# Questions and answers on a designed minibinder for a bacterial protein-tyrosine-phosphatase

The target is a bacterial protein-tyrosine-phosphatase.

Target sequence: MKKKYGVLFVCTGNTCRSPMAEGLLKIKLLGEFNRRISVKSAGILGISGSSATAHAIDAVFDYGADITKHVACGISEALLKESNLVLCMARNHREYLIERFPHFQDNYFLLKDFAAASKSAAPDIIDPIGATLAGYRECCQIIDEEIERILPVILRFVDDKFSN

Starting binder sequence: MKFNEKQSDELIKKIEEVMKTYKLTEEEKSTLKYLLNKLKFMKKRKKNKAYFSEAFLDYFKKQMGKAGEDIYNFIKKLKKQ

Structure prediction before any mutation:
């Protein structure tokens, strides 16, 4: 099995925020980076099987991403072990991972804090559950902007890991 | 890098031309669709100008071969105006 750099997005249910983030990063990966980077998402609830919400699907479609085949997945030690970078949508997700799976805690970051020049006054990406499509679109835009910001850093880490 | 409505219209047309002109992988098509859809979505809302970071555009240029160079050179031309 070829070794990959694992990026894992984490939210609560894995039906809204983290599937949108997964789809948005995937559509930006080209060439060797597409082959070398594994992008996945999971939820801290541990419940599996659900599709992404209809509003999440519609929101990422604005960007040309397709998450219609997404199946919700619970966090596991196996997923965390495979991941080099774990990007949490909110502080409570990161706190959960540290408490439950401390062995990999050096890999756990808030999406808004990762590679940021300064700490955000609003470090959580707000859960859009129950919101209108417009609310999901605003959430999606925030996620897309953060992914564009961090992409060069992710690519540099990938290069560093596989250079030699 | 921000694009006003006129610049976005011109860039949309250029990207659509590139998608017809070059043989592209599925990954390359997906990334061009991302650019295209973001430009169209922001234009439709009229609330915000479309934004792409310079680092992302440089990565895009390097990874897309001649199609990427064509689009990147077009962007440079737009921003000089």
């Amino acid at each position: 099995m070829k070794k990959k750099y694992g990026v894992l997005f984490v939210c609560t249910g894995n039906t809204c925020r983290s599937p949108m983030a997964e789809g948005l990063l995937k559509i930006k990966l080209l060439g060797e980076f597409n082959r070398r980077i594994s992008v996945k998402s999971a939820g801290i609830l541990g419940i599996s099987g659900s599709s992404a919400t209809a509003h999440a699907i519609d929101a990422v479609f604005d960007y040309g991403a397709d998450i219609t085949k997404h199946v919700a997945c619970g966090i596991s030690e196996a997923l965390l072990k495979e991941s080099n970078l774990v990007l949490c949508m909110a502080r409570n997700h990161r706190e959960y991972l540290i408490e439950r799976f401390p062995h990999f805690q050096d890999n756990y970051f808030l999406l808004k804090d990762f590679a940021a020049a300064s700490k955000s006054a609003a470090p959580d990406i707000i859960d859009p559950i129950g919101a209108t499509l417009a609310g999901y679109r605003e959430c999606c835009q925030i996620i897309d902007e953060e992914i564009e910001r961090i992409l060069p850093v992710i690519l540099r880490f990938v290069d560093d890991k596989f250079s030699n | 890098m921000k694009f006003n409505e006129k610049q976005s219209d011109e860039l949309i047309k250029k990207i659509e031309e590139v998608m017809k002109t070059y043989k592209l992988t599925e990954e390359e098509k997906s990334t061009l669709k991302y650019l295209l859809n973001k430009l169209k979505f922001m234009k439709k809302r009229k609330k915000n100008k479309a934004y792409f970071s310079e680092a992302f555009l440089d990565y895009f240029k390097k990874q897309m071969g001649k199609a990427g160079e064509d689009i990147y050179n077009f962007i440079k031309k737009l921003k000089k105006q």

Every structure and every outcome below is a computed prediction; none of it has been measured in an assay.

## 1. Glu27→His with Gln63→Met

Should I expect Glu27→His in helix 2 of the binder, together with Gln63→Met in helix 3, to boost binding?

Result: No, expect a large decline in predicted binding, so the starting design remains the best design so far. In that design, the binder's Glu27 hydrogen-bonds to the target's Asn34, while Gln63 rests against the target's Leu30 and Phe33. With both mutations in place, the model finds no dependable position for either new side chain. Histidine gives up glutamate's full negative charge and methionine gives up glutamine's polarity. Either loss may matter, but the pair cannot say which.

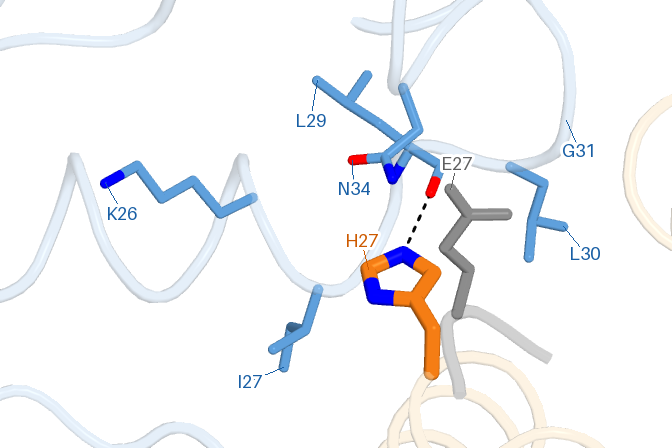
Close-up of Glu27→His, with the old side chain gray, the new one orange and the target's residues, including Leu30, Gly31 and Asn34, blue. Only one of the repeated predictions is pictured each time, with dashes for its possible hydrogen bonds; the text follows the consensus of the predictions, so the two can differ.

## 2. Thr31→His

We would like to know, if possible, whether the Thr31→His variant should be considered a downgrade from the best design so far.

Result: Yes, a downgrade in predicted binding, and the mutation is not kept. Thr31 sits in helix 2 of the binder, where its side chain hydrogen-bonds to the backbone of the target's Ile27 and also touches Leu30. The model cannot place the histidine reliably. As this is a single mutation, the decline belongs to it. A likely reason is size: histidine is much bulkier than threonine, and this spot may have little room to spare.

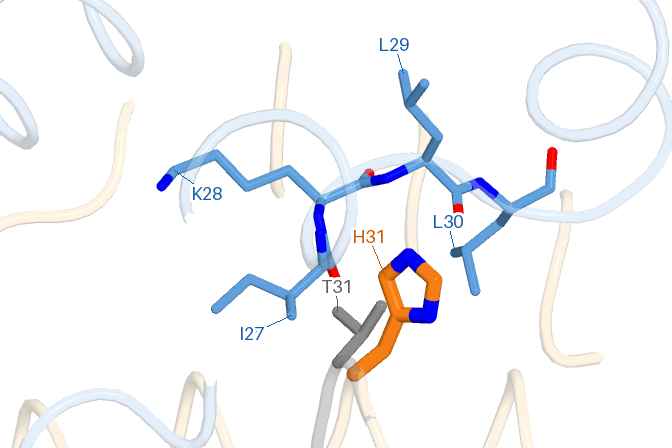
Close-up of Thr31→His beside the target's Ile27, Lys28, Leu29 and Leu30.

## 3. Tyr34→Lys with Phe41→Leu

What's the binding verdict on Tyr34→Lys combined with Phe41→Leu, both in helix 2 of the binder?

Result: Unfavorable, with much weaker predicted binding; the best design so far is unchanged. Tyr34 is a busy residue. It lies against the target's Ile27, Lys28, Tyr63 and Asp144, and hydrogen-bonds to Asp144 and Glu148. Phe41 touches the target's Asp62 and Arg137. Neither replacement settles into a trustworthy position. Lysine could in principle attract the two acids, but it lacks tyrosine's aromatic ring, which may be the costlier loss. The candidate does not separate the two mutations.

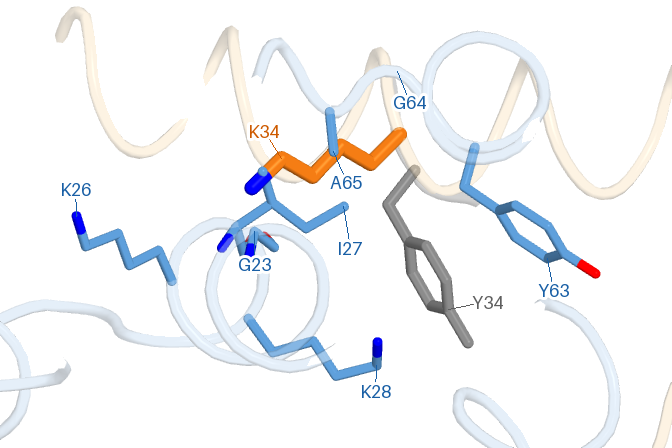
Close-up of Tyr34→Lys, laid onto the earlier design's pose, near the target's Ile27, Lys28 and Tyr63.

## 4. Gln63→Glu

Should I expect Gln63→Glu, in helix 3 of the binder, to boost binding?

Result: Yes, a boost is predicted, and this variant becomes the best design so far. Glu63 keeps the contacts that Gln63 made with the target's Leu30 and Phe33. Elsewhere, the binder's Glu27 now also touches Leu30. These small differences do not really explain the gain. The one certain chemical change is an added negative charge on a side chain of nearly the same size, so the benefit may be electrostatic, though no new charged partner appears.

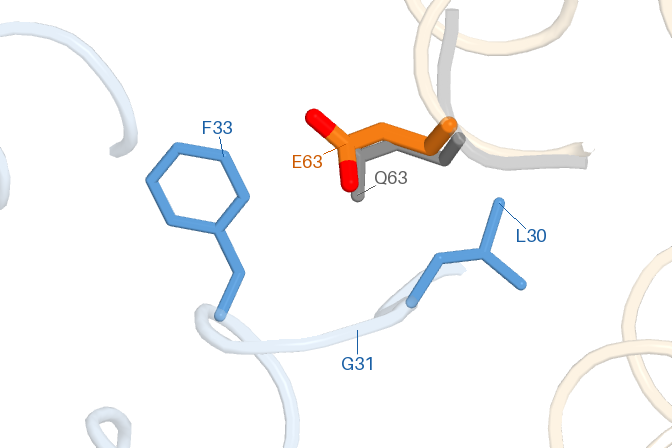
Close-up of Gln63→Glu with the target's Leu30, Gly31 and Phe33.

## 5. Ser30→Asn with Phe56→Gln

We would like to know, if possible, whether the variant carrying Ser30→Asn in helix 2 and Phe56→Gln in helix 3 should be considered a downgrade from the best design so far.

Result: Yes, a severe downgrade by prediction, and neither mutation is carried forward. Before the change, the binder's Ser30 only grazes the target's Ile27, whereas Phe56 lies against Lys28, Glu148 and Leu151. Afterwards, the modelled positions of both new residues are too uncertain to interpret. Glutamine is polar and has no aromatic ring, so it may be a poor substitute for phenylalanine here. Since two residues change together, that remains a suspicion.

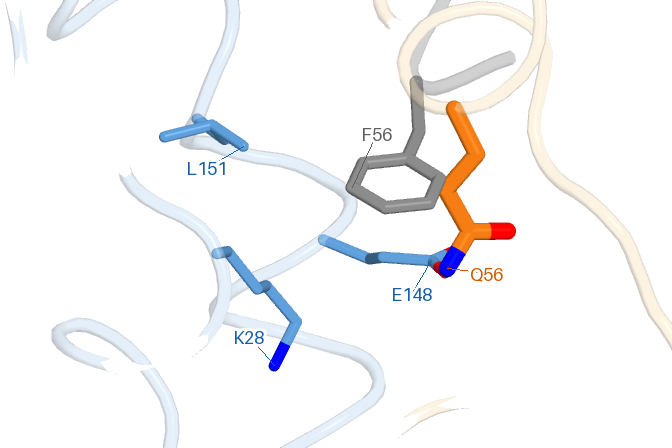
Close-up of Phe56→Gln, laid onto the earlier design's pose, with the target's Lys28, Glu148 and Leu151.

## 6. Thr31→Gln with Ser53→Lys

What's the binding verdict on Thr31→Gln in helix 2 combined with Ser53→Lys in a loop of the binder?

Result: Unfavorable, with far weaker predicted binding, so the best design so far stands. Thr31 again starts with its side-chain hydrogen bond to the backbone of the target's Ile27 and its contact with Leu30. Ser53 contributes through its own backbone, which hydrogen-bonds to the target's Glu148. In the variant, neither site is modelled with any certainty. Glutamine is longer than threonine and may not fit in its place, but the lysine could equally be responsible.

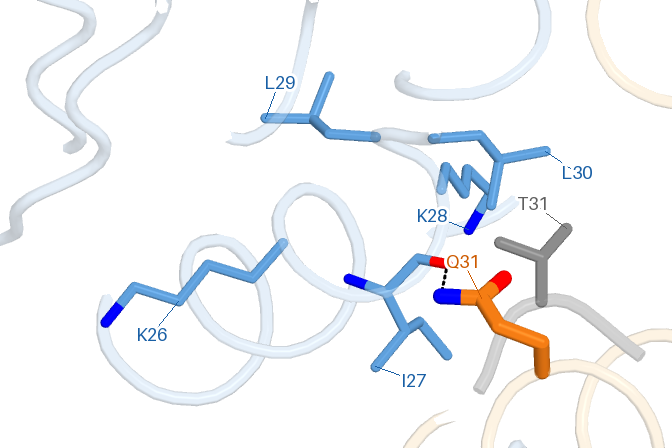
Close-up of Thr31→Gln near the target's Ile27, Lys28, Leu29 and Leu30.

## 7. Ser30→Asn with Phe41→Leu

Should I expect Ser30→Asn together with Phe41→Leu, both in helix 2 of the binder, to boost binding?

Result: Yes, improved binding is predicted, and both mutations join the best design so far. Asn30 does little more than Ser30 did, just grazing the target's Ile27. At position 41, the contact with the target's Asp62 survives, the one with Arg137 disappears, and a new one forms with Tyr63. Leucine is smaller than phenylalanine and still nonpolar, which may let it sit comfortably beside Tyr63. The gain belongs to the pair, not to either mutation alone.

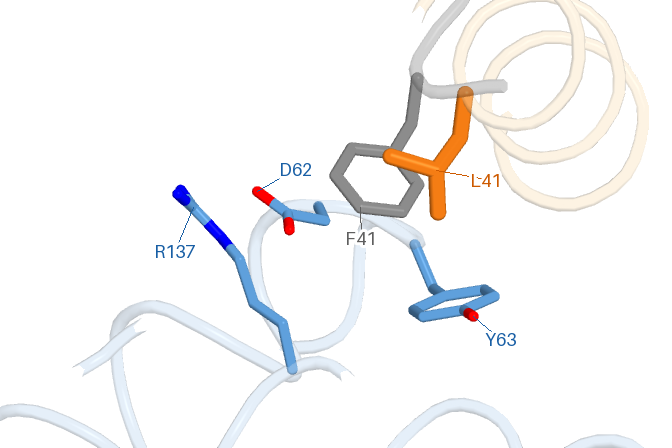
Close-up of Phe41→Leu with the target's Asp62, Tyr63 and Arg137.

## 8. Glu27→Asp with Asn30→Val

We would like to know, if possible, whether the Glu27→Asp, Asn30→Val variant, changed twice in helix 2 of the binder, should be considered a downgrade from the best design so far.

Result: No, an upgrade in predicted binding, and both mutations are kept. Asp27 preserves what Glu27 was doing in the current best: touching the target's Leu30 and hydrogen-bonding to the backbone of Gly31. Val30 makes a fuller contact with the target's Ile27 than Asn30 did, and the binder's Glu28 now reaches Leu30. A nonpolar valine plausibly suits a nonpolar isoleucine, but the two mutations share the credit.

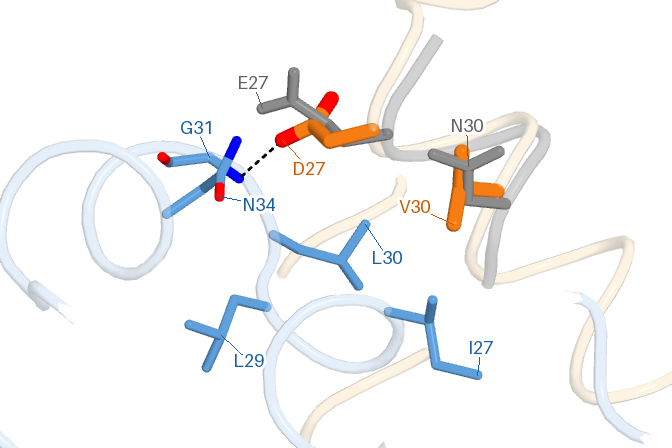
Close-up of Glu27→Asp and Asn30→Val with the target's Ile27, Leu30, Gly31 and Asn34.

## 9. Phe60→Ile with Met64→Glu

What's the binding verdict on Phe60→Ile combined with Met64→Glu, both in helix 3 of the binder?

Result: Unfavorable, with a large predicted loss of binding; the best design so far is retained. Phe60 has no lasting contact with the target, while Met64 sits against the target's Leu30. The variant's model is too unsure to show where either new side chain goes. Putting a charged glutamate where a nonpolar methionine met a nonpolar leucine is a plausible source of trouble. Even so, a contribution from Phe60→Ile cannot be excluded.

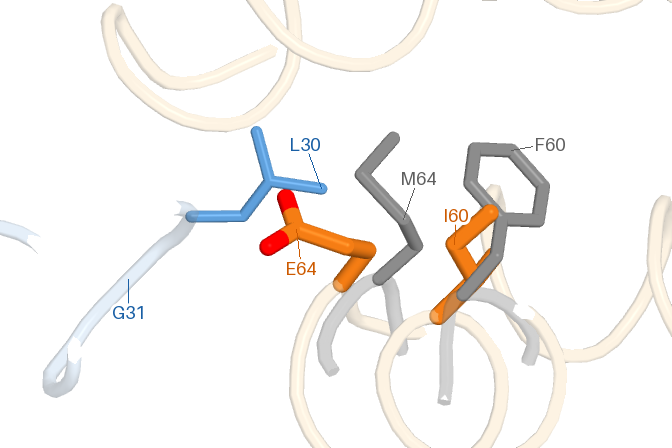
Close-up of Met64→Glu and Phe60→Ile with the target's Leu30 and Gly31.

## 10. Tyr59→Phe

Should I expect Tyr59→Phe, in helix 3 of the binder, to boost binding?

Result: No, expect a decline in predicted binding, and tyrosine stays. This is a clean test, because the mutation removes only a hydroxyl group. Phe59 keeps every contact the ring made with the target's Leu30, Phe33, Leu151 and Leu155. What vanishes is the side chain's hydrogen bonding to the backbone of Lys28 and Leu30, along with a contact between the binder's Glu28 and Leu30. The lost hydrogen bonds are the likeliest reason for the drop.

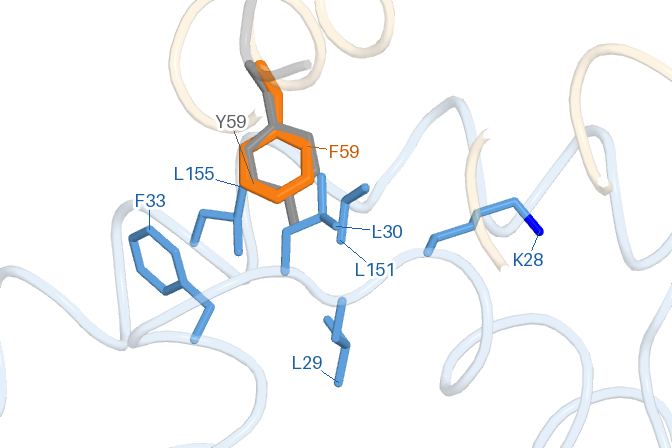
Close-up of Tyr59→Phe with the target's Lys28, Leu30, Phe33, Leu151 and Leu155.

## 11. Tyr51→His with Phe56→Asn

We would like to know, if possible, whether the variant with Tyr51→His in a loop and Phe56→Asn in helix 3 of the binder should be considered a downgrade from the best design so far.

Result: Yes, a steep downgrade by prediction, and neither mutation is adopted. Tyr51 has only a marginal contact with the target's Glu148. Phe56 has more to lose, lying against Lys28, Glu148 and Leu151. No reliable arrangement emerges for the new residues. Asparagine is small and polar, so it cannot replace the broad nonpolar ring of phenylalanine, which may explain much of the loss. The histidine's share is unknown.

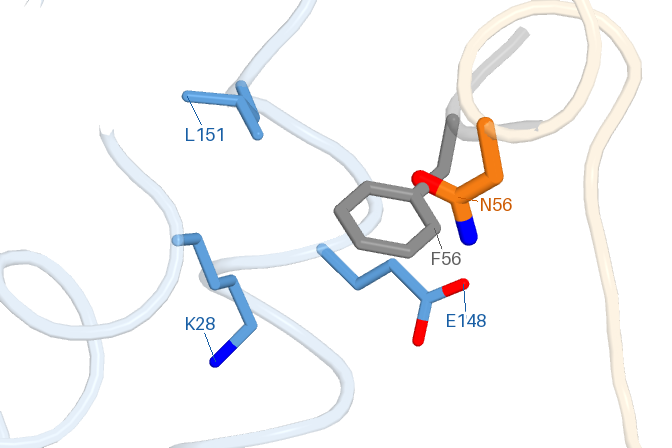
Close-up of Phe56→Asn, laid onto the earlier design's pose, with the target's Lys28, Glu148 and Leu151.

## 12. Val30→Asn with Lys44→Arg

What's the binding verdict on Val30→Asn combined with Lys44→Arg, both in helix 2 of the binder?

Result: Indifferent, with no real change predicted, so the best design so far keeps Val30 and Lys44. Asn30 has a thinner contact with the target's Ile27 than Val30 had. Position 44 has no lasting contact with the target before or after, and arginine retains lysine's positive charge. The simplest reading is that the extra valine contact is worth little, although two small opposing effects could also cancel.

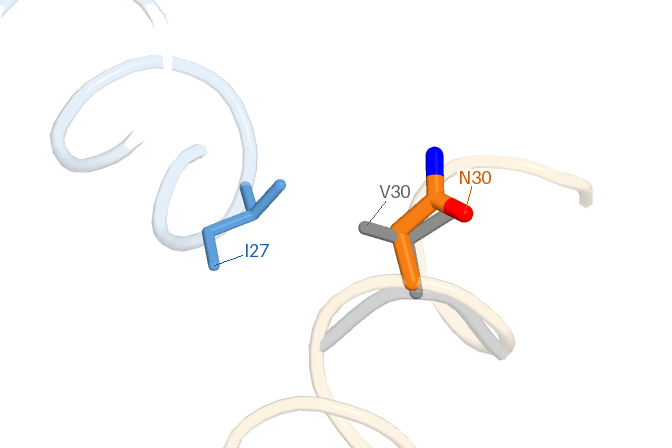
Close-up of Val30→Asn with the target's Ile27.

## 13. Val30→Tyr with Tyr59→Phe

Should I expect Val30→Tyr in helix 2, together with Tyr59→Phe in helix 3 of the binder, to boost binding?

Result: No, expect a large decline in predicted binding; both original residues stay. Despite its size, Tyr30 only skims the target's Ile27, a weaker contact than valine's. Phe59 again keeps its contacts with Leu30, Phe33, Leu151 and Leu155 but loses the hydrogen bonding to the backbone of Lys28 and Leu30. Tyr59→Phe alone brought a smaller setback, which suggests that the bulky tyrosine at position 30 adds harm of its own.

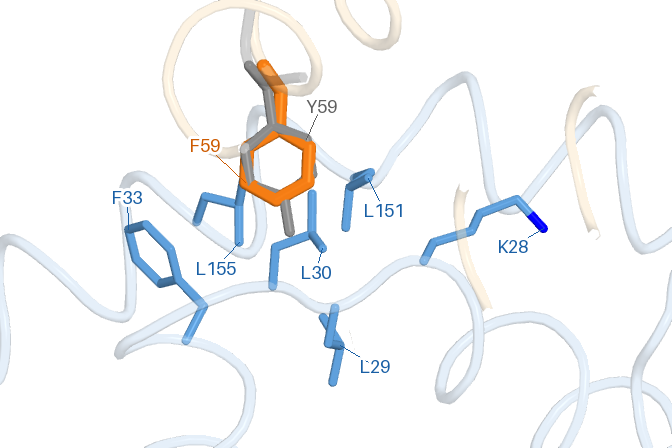
Close-up of Tyr59→Phe with the target's Lys28, Leu30, Phe33, Leu151 and Leu155.

## 14. Phe74→Ile

We would like to know, if possible, whether the Phe74→Ile variant should be considered a downgrade from the best design so far.

Result: No, essentially a lateral move in predicted binding, and the best design so far keeps Phe74. This residue lies in helix 4 of the binder and has no lasting contact with the target, either as phenylalanine or as isoleucine. Both side chains are nonpolar. A position away from the interface would be expected to have little direct influence on binding, and the prediction agrees.

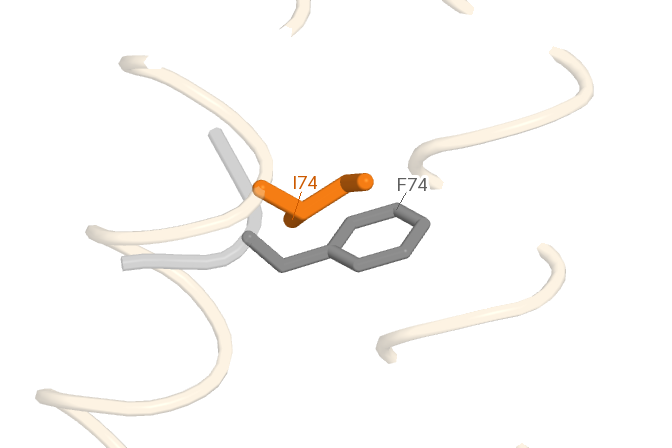
Close-up of Phe74→Ile, with no target residue close enough to be drawn.

## 15. Lys47→Gln with Phe52→Asp

What's the binding verdict on Lys47→Gln combined with Phe52→Asp, both in loops of the binder?

Result: Unfavorable, with much weaker predicted binding, so neither mutation is kept. Lys47 and Phe52 start with only faint contacts, to the target's Gln141 and Glu148 respectively, and both disappear. Losses also appear elsewhere: the binder's Glu28 leaves Leu30, and Arg45 loses its salt bridge with Asp62 as it moves away from Asp62 and Arg137. An aspartate introduced near the target's Glu148 may be repelled by like charge, but the pair leaves the cause open.

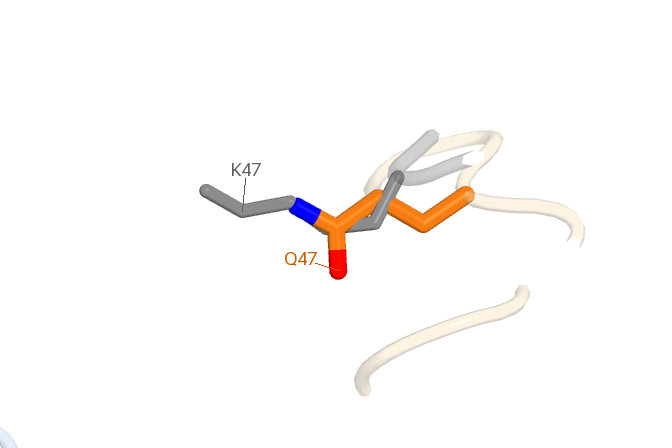
Close-up of Lys47→Gln, the old binder laid onto the new pose, with no target residue close enough to be drawn.

## 16. Thr31→Trp with Met64→Glu

Should I expect Thr31→Trp in helix 2, together with Met64→Glu in helix 3 of the binder, to boost binding?

Result: No, expect a large decline in predicted binding, and the best design so far is unchanged. Trp31 still touches the target's Leu30 but loses the hydrogen bond to the backbone of Ile27. Glu64 keeps only a trace of methionine's contact with Leu30. The binder's Tyr34, Lys38 and Met42 pick up extra contacts with Glu148, Tyr63 and Gln141, while Glu28 loses Leu30 and Glu63 loses Phe33. The added contacts evidently do not compensate, perhaps because tryptophan cannot replace threonine's hydrogen bond.

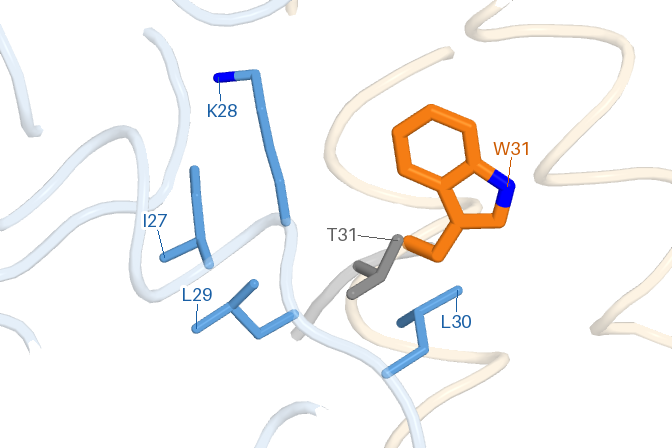
Close-up of Thr31→Trp with the target's Ile27, Lys28, Leu29 and Leu30.

## 17. Ala55→Gly

We would like to know, if possible, whether the Ala55→Gly variant should be considered a downgrade from the best design so far.

Result: No, essentially a lateral move in predicted binding, and alanine is retained. Ala55 is in helix 3 of the binder, where its small side chain meets the target's Pro152. Glycine has no side chain beyond a hydrogen, and the contact dwindles to almost nothing. Because this mutation stands alone, the inference is fairly direct: the methyl group's contact with Pro152 contributes little to the predicted binding.

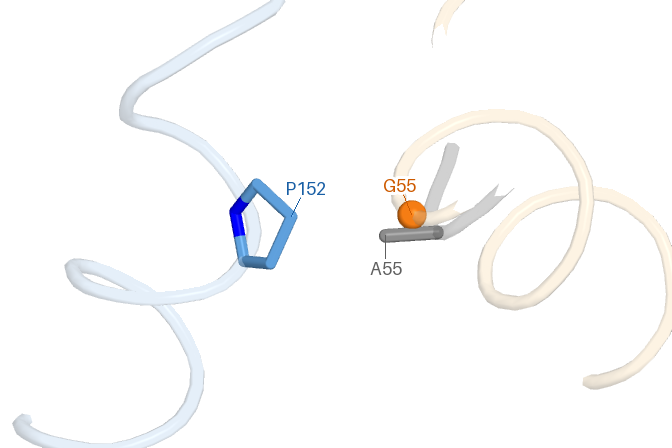
Close-up of Ala55→Gly with the target's Pro152.

## 18. Val30→Ala with Ser53→Asn

What's the binding verdict on Val30→Ala in helix 2 combined with Ser53→Asn in a loop of the binder?

Result: Unfavorable, with far weaker predicted binding; neither mutation is taken up. Val30 begins against the target's Ile27, and the backbone of Ser53 hydrogen-bonds to Glu148. The variant gives no dependable picture of either site. Alanine offers less nonpolar surface than valine, yet a thinner contact at position 30 was tolerated with asparagine. The larger asparagine at position 53 may therefore be the greater problem, but this candidate does not prove it.

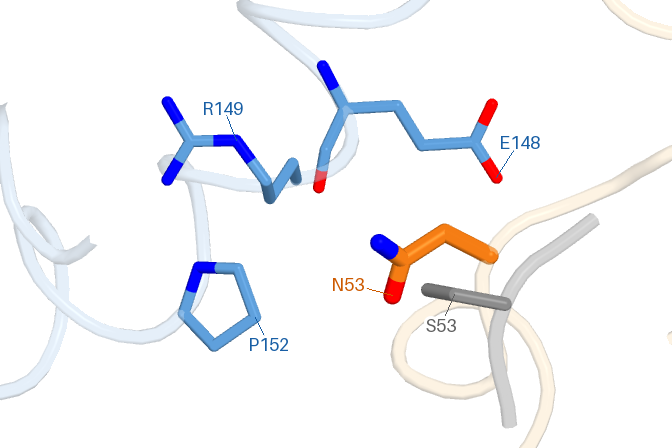
Close-up of Ser53→Asn, laid onto the earlier design's pose, with the target's Glu148, Arg149 and Pro152.

## The overall best design

The overall best is the variant from candidate 8. Relative to the start it carries Glu27→Asp, Ser30→Val, Phe41→Leu and Gln63→Glu, and its predicted binding is far better.

Final binder sequence: MKFNEKQSDELIKKIEEVMKTYKLTEDEKVTLKYLLNKLKLMKKRKKNKAYFSEAFLDYFKKEMGKAGEDIYNFIKKLKKQ

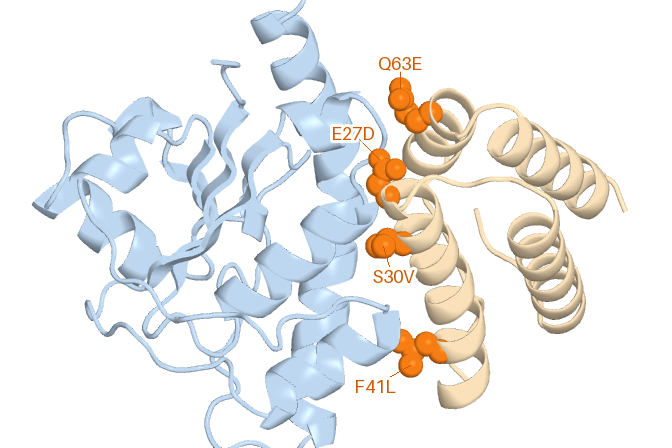
The whole final complex, with the target pale blue, the binder pale orange and the side chains that differ from the start shown as orange spheres.

## What does this target want from a binder?

The predictions favor two binder helices that combine nonpolar contact with well-placed polar groups. Tyr59 has the clearest case: its ring meets the target's leucines and Phe33, and its hydroxyl is worth keeping. Thr31 should stay small and able to hydrogen-bond, since histidine alone is harmful and glutamine and tryptophan fail in pairs.

Aromatic residues also look right at 34 and 56, and nonpolar methionine at 64, although their replacements were tested only in pairs. An acid suits position 63, where glutamate beats glutamine. Position 27 also appears to prefer an acid, either glutamate or aspartate. Leucine works at 41 as part of an improving pair. Lys38 and Arg45 form salt bridges with target acids in the final model, but neither was tested.

Position 30 accepts valine or asparagine about equally; tyrosine looks unwise, and alanine is unresolved. Ala55 and Phe74 tolerate the single changes tried. The predictions advise against bulk at 31, a negative charge at 64, and polar replacements at 56. Changes at loop positions 52 and 53 call for caution, because every pair that included one fared far worse.